The starting design is an antibody Fv modelled against a YciI family protein, lying along a helical stretch of the target with its CDR-H3 reaching over to a neighbouring loop. Every structure and outcome here is a computed prediction, and none has been checked by experiment.

Target sequence: MADARTPSLLREDYWLVLSRPLPSTTAADIAALVDEHLAWLLVLESDGKILMSGPFLEGPAVGPGSGITVLRADSAEEASRLASQDPFVVAGLRTFDTYRWQLNEGSIGITVSLGTGTYTWH

Starting design: VH: EVKLVESGGGLVQPGGSLKLSCATSGFPFRFFDLYWVRQNSEKRLEWVAFIYNKDGDTFYADIVKGRFTISRDNAKNTLYLQMSRLKSEDTAMYYCTRAFDLDWLLPDDFAFISDWGQGTLVTVSA VL: DIQMTQTTSSLSASLGDRVTISCRASQDIDGKLNWYQQKPDGTVKLLIFYADNLHSGVPSRFSGSGSGTDYSLTISNLEQEDIATYFCQQDYSLPITFGGGTKLEIL

Binder residues carry H: or L: for the heavy or light chain and are numbered sequentially along each; target residues have no prefix. In CDR-H1, H:P28 and H:F31 cover L38 and L42, with H:F32 also against L38. In CDR-H3, H:R98 forms a salt bridge with D35, H:W104 lies on V34 and L38, and H:L105 meets I30 and F88 while its backbone hydrogen-bonds to that of G65. The light chain rests on A28 and A32.

What does H:R30I do, trading a charge for a branched hydrocarbon in CDR-H1? Predicted binding is essentially unchanged. The arginine only grazes L42 and E45, and the isoleucine finds no lasting partner, so there seems to be little at stake here. The baseline stays.

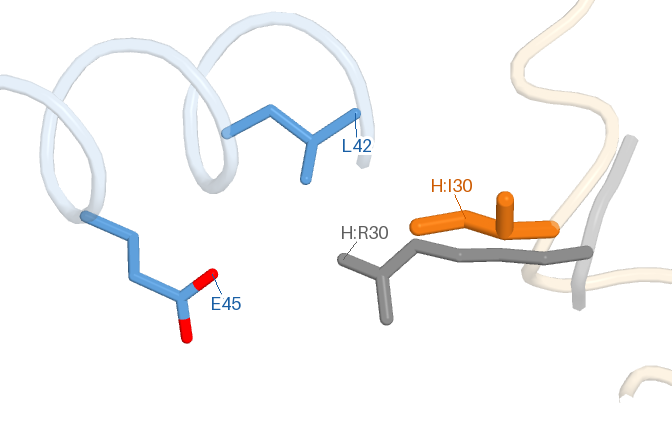
H:R30I is shown near L42 and E45, with the old side chain gray, the new one orange and target residues blue. In every panel, a dashed line is a polar contact in that particular model; some don't hold up in repeat predictions, and the text doesn't count them.

How does a large ring in CDR-L2 fare, with L:N53W? It comes out about level in silico and is not kept. Where asparagine brushes A28, tryptophan lies against both A27 and A28. But the pose shifts: H:L105 gains A27 and P64 and leaves F88, H:L102 leaves A31, and H:L106 leaves I30. The gains and losses may cancel.

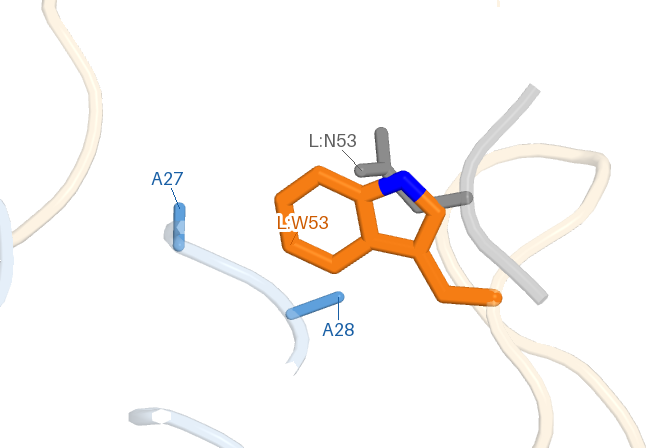
L:N53W is shown with target residues A27 and A28.

What happens with H:R98F, at the base of CDR-H3? Predicted binding is sharply reduced. Phenylalanine has no charge with which to replace the salt bridge to D35, and the design cannot be placed reliably on the target. That ion pair probably helps anchor the Fv, and the arginine stays.

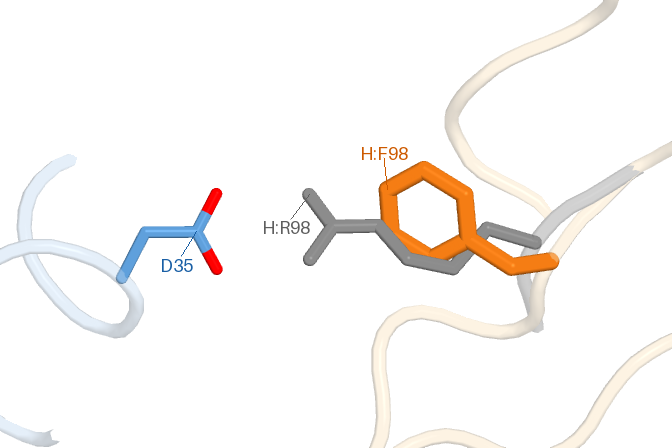
H:R98F is overlaid on the baseline pose, beside target residue D35.

Does the hydroxyl removed by L:S56A matter? Apparently not, since predicted binding holds about steady. Serine and alanine at this CDR-L2 position both sit against A32, a contact that needs no polar group. The baseline keeps its serine.

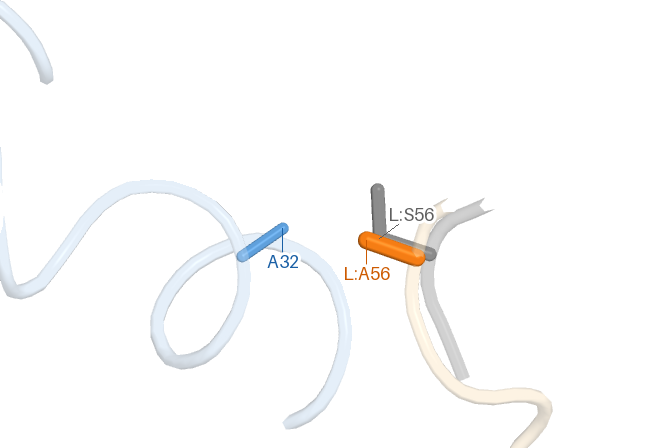
L:S56A is shown with target residue A32.

What about H:R98P+L:F49Y? This design underperforms badly in silico and is dropped. In the baseline, H:R98 pairs with D35 and the framework residue L:F49 rests on A28; the new pose is too uncertain to read contacts from. Losing the salt bridge is the likely cause, as with phenylalanine, though proline may also distort the loop and the tyrosine's effect cannot be separated out.

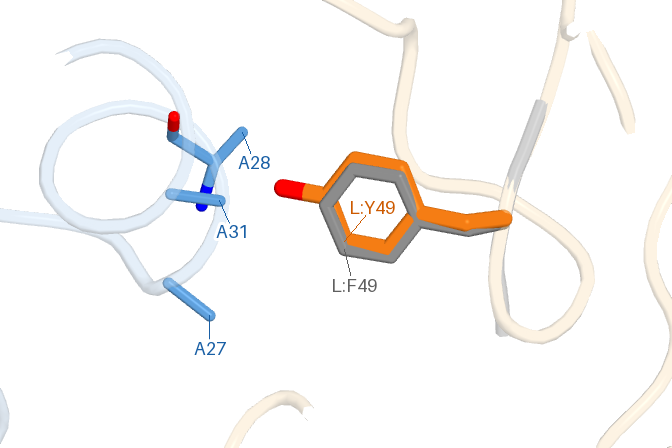
L:F49Y is overlaid on the baseline pose, with target residues A27, A28 and A31.

What does an aromatic ring do in CDR-H1, with H:P28F? Predicted binding is improved, and this design becomes the baseline. Phenylalanine keeps the proline's contacts with L38 and L42 and adds A39, while H:F32 now reaches V34. These residues form a nonpolar patch over successive turns of a helix, which the larger side chain plausibly covers more fully.

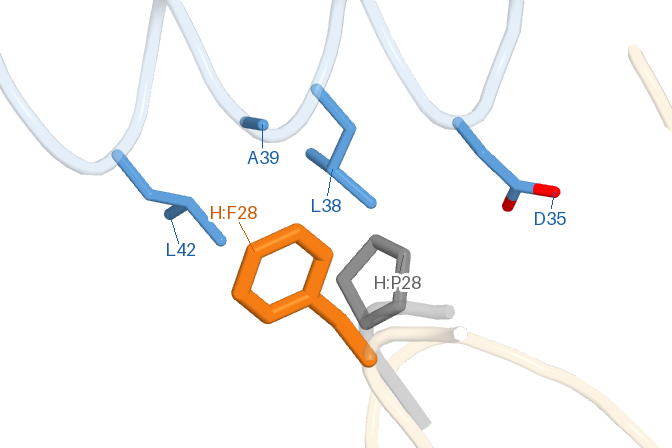
H:P28F is shown with target residues D35, L38, A39 and L42.

And next door, with H:F27L? The design underperforms the new baseline in silico and is set aside. Either side chain only skims D35, and across the interface L:F49 exchanges A31 for A27. The contacts do not really explain the loss; perhaps the ring supports the shape of CDR-H1.

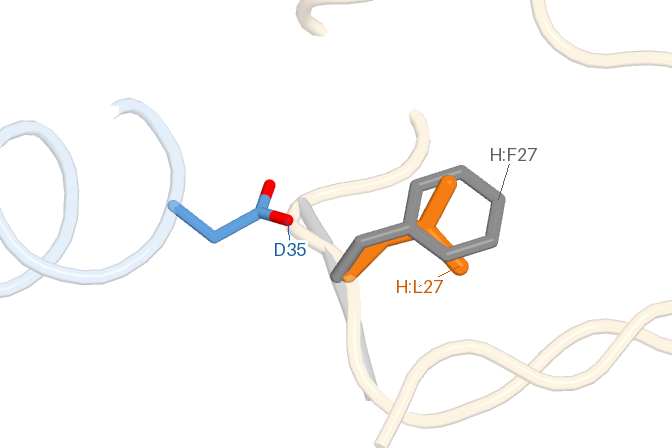
H:F27L is shown with target residue D35.

How does CDR-H3 respond to an unbranched side chain, with H:L106M? The design outperforms the baseline in silico and replaces it. Methionine meets the same A27, I30 and P64 as leucine, so the visible differences lie elsewhere: H:P107 gains L57, L:F49 gains A27, and H:W104 loses V34. A more flexible nonpolar side chain may let CDR-H3 settle better between the target's helix and loop.

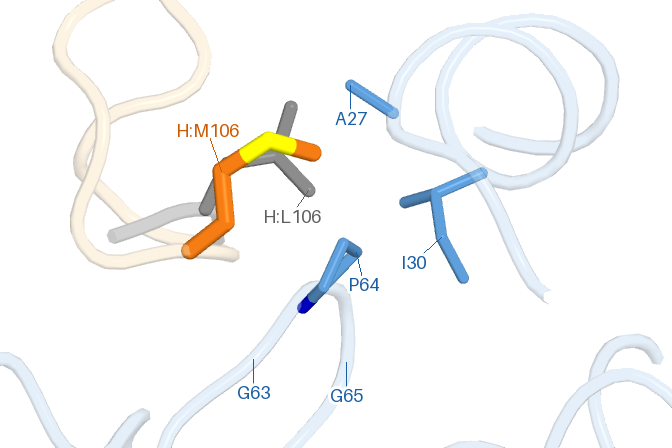
H:L106M is shown with target residues A27, I30, G63, P64 and G65.

What follows from removing a CDR-H1 ring with H:F31L? There is no real change in predicted binding. Leucine holds on to L38 but gives up L42, while H:W104 regains V34. A smaller hydrophobic residue seems adequate here, although phenylalanine remains in the baseline.

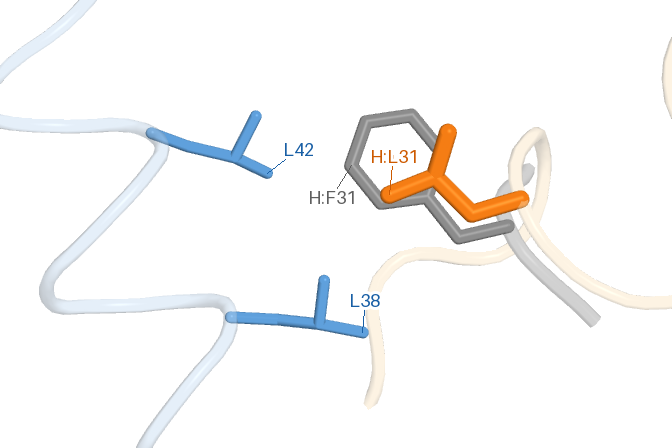
H:F31L is shown with target residues L38 and L42.

What if two CDR-H3 side chains shrink together, as in H:F100V+H:D108G? Predicted binding is improved, and both substitutions are carried forward. The phenylalanine lies on V34, whereas the valine has no consistent contact with the target, and neither residue at H:108 has one. The new contact is between H:W104 and L41. Less bulk, a freer backbone or the loss of a negative charge might help the loop seat itself, but neither substitution can be credited alone.

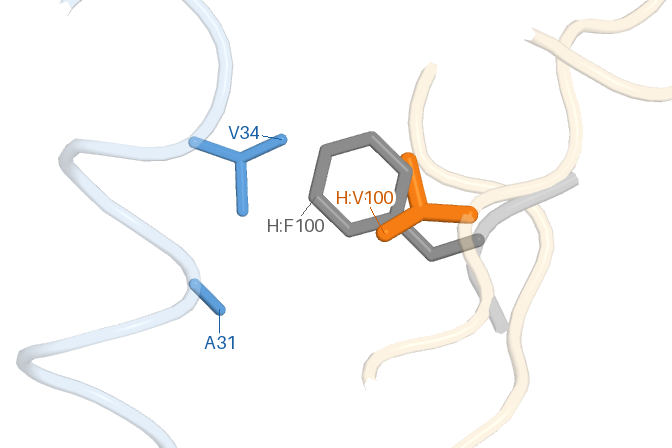
H:F100V is shown with target residues A31 and V34.

How do the conservative substitutions H:I113L+L:N53Q fare? Together they reduce predicted binding, so neither is kept. H:113, in CDR-H3, makes no stable target contact either way, while the glutamine turns a glancing approach to A27 and A28 into a hydrogen bond with the A28 backbone. Meanwhile H:W104 trades L41 for V34, H:L105 trades F88 for A31, and H:L102 loses A31. This repacking may cost more than the hydrogen bond returns, though which substitution drives it is unclear.

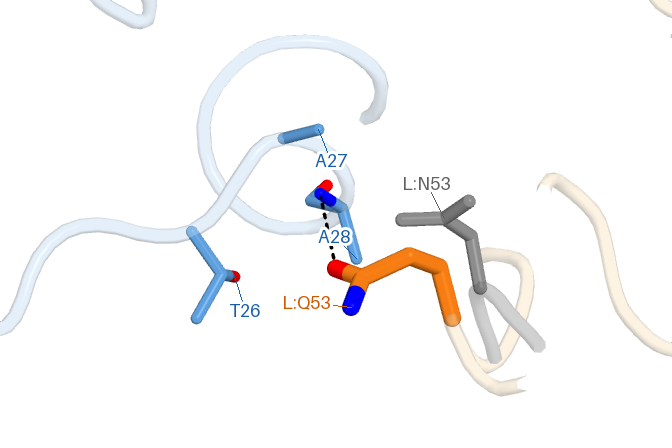
L:N53Q is shown with target residues T26, A27 and A28.

What is the effect of removing an acidic side chain from CDR-H3 with H:D103G? The design roughly ties in silico, leaving the baseline in place. Aspartate and glycine both sit at the fringe of P55 and L57, and a new contact between H:L102 and A27 brings no evident benefit.

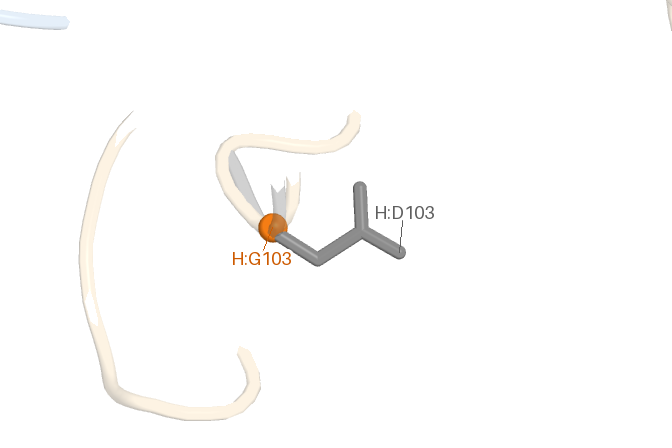
H:D103G is shown alone, with no target residue near enough to draw.

And if that glycine comes with an added ring, in H:A99F+H:D103G? Predicted binding is again about the same, and neither substitution is adopted. Although it adjoins H:R98, position H:99 does not engage the target as alanine or phenylalanine, and the glycine still only brushes P55 and L57. Bulk that finds no partner seems to add little.

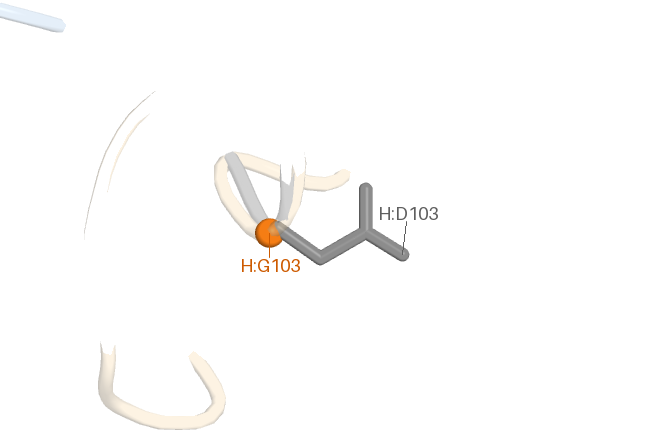
H:D103G is shown in the paired design, with no target residue close enough to appear.

Does it matter which aromatic sits in the middle of CDR-H3, as with H:W104F? It does: predicted binding is reduced, and tryptophan stays. Its double ring spans H37, L38 and L41, whereas phenylalanine makes only faint contact with V34 and P55. H:L105 picks up V34, apparently without making up the difference. The site probably needs the breadth of the indole.

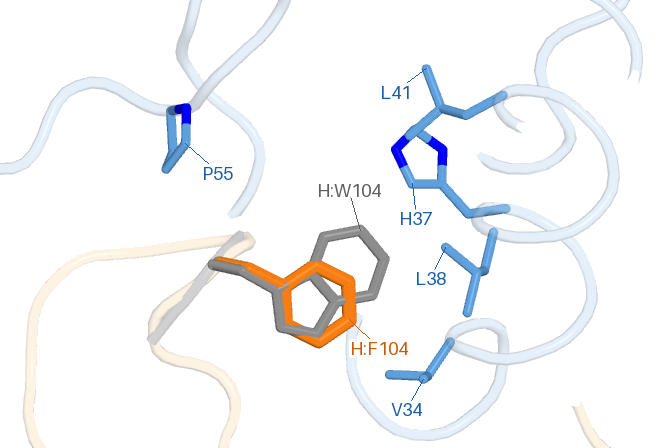
H:W104F is shown with target residues V34, H37, L38, L41 and P55.

What about another ring in that loop, with H:F110I? This design performs much like the baseline in silico and is not taken up. Phenylalanine rests on A27 and isoleucine scarcely reaches it, which suggests that this contact contributes little.

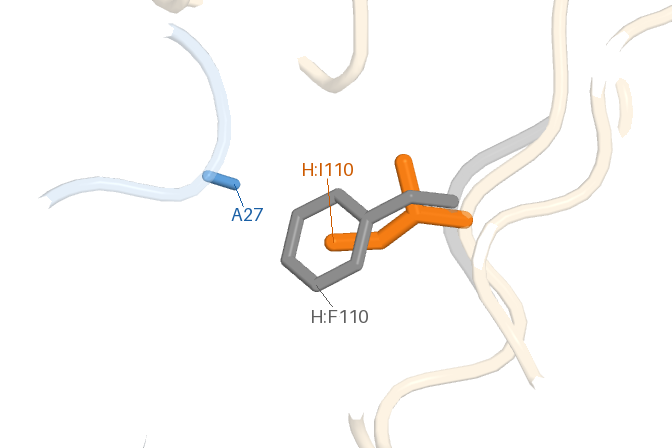
H:F110I is shown with target residue A27.

Does bringing in CDR-H2 alter that, with H:N53Y+H:F110I? Predicted binding remains effectively unchanged, and the baseline stands. Neither asparagine nor tyrosine at H:53 keeps hold of the target, and the isoleucine again just grazes A27. This CDR-H2 position appears to lie outside the working interface.

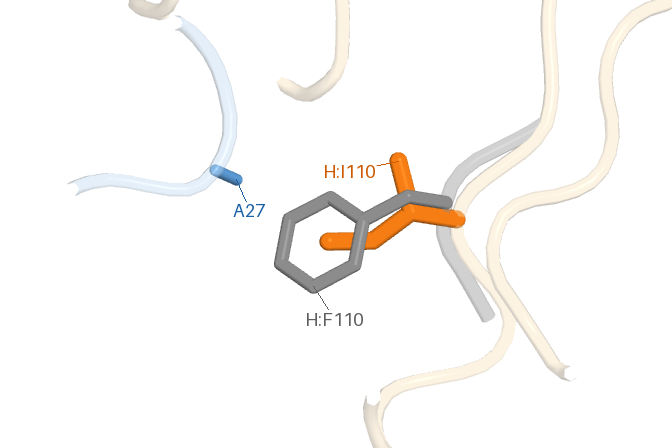
H:F110I is shown in the paired design, with target residue A27.

The best design overall is therefore H:P28F+H:F100V+H:L106M+H:D108G. It outperforms the starting design by a wide margin in silico, and its interface is modelled with confidence.

Final design: VH: EVKLVESGGGLVQPGGSLKLSCATSGFFFRFFDLYWVRQNSEKRLEWVAFIYNKDGDTFYADIVKGRFTISRDNAKNTLYLQMSRLKSEDTAMYYCTRAVDLDWLMPGDFAFISDWGQGTLVTVSA VL: DIQMTQTTSSLSASLGDRVTISCRASQDIDGKLNWYQQKPDGTVKLLIFYADNLHSGVPSRFSGSGSGTDYSLTISNLEQEDIATYFCQQDYSLPITFGGGTKLEIL

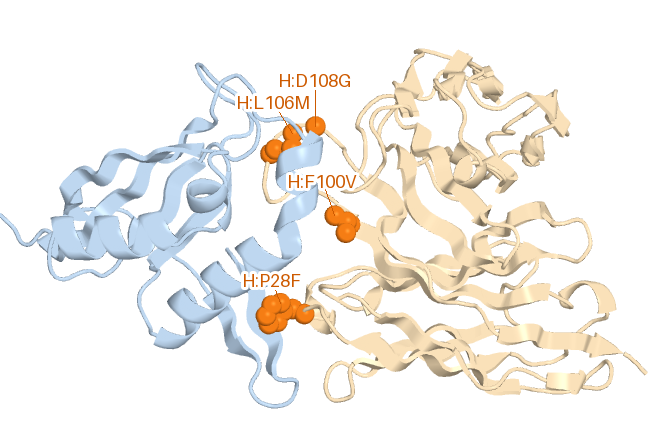
The final complex is shown with the target pale blue, the binder pale orange and the side chains that differ from the start as orange spheres.

So what does this target want from a binder? The predictions favor broad nonpolar coverage of its helical surface around one charge pair, H:R98 with D35. In CDR-H1 they favor phenylalanine at H:28 over L38, A39 and L42, alongside H:F32 and a hydrophobic residue at H:31. In CDR-H3 they favor tryptophan at H:104 across H37, L38 and L41, methionine at H:106 between A27 and P64, and valine at H:100 with glycine at H:108, known only as a pair. H:L102, H:L105, H:P107 and L:F49 complete the modelled packing, though none is varied alone.

The predictions argue most strongly against replacing H:R98, and also against shrinking H:W104, putting leucine at H:27 or combining H:I113L+L:N53Q. Peripheral positions such as H:30, H:103, H:110 and L:56 tolerate the substitutions tried without rewarding them, and an extra contact at the edge seems to offer little when it disturbs the packing of CDR-H3.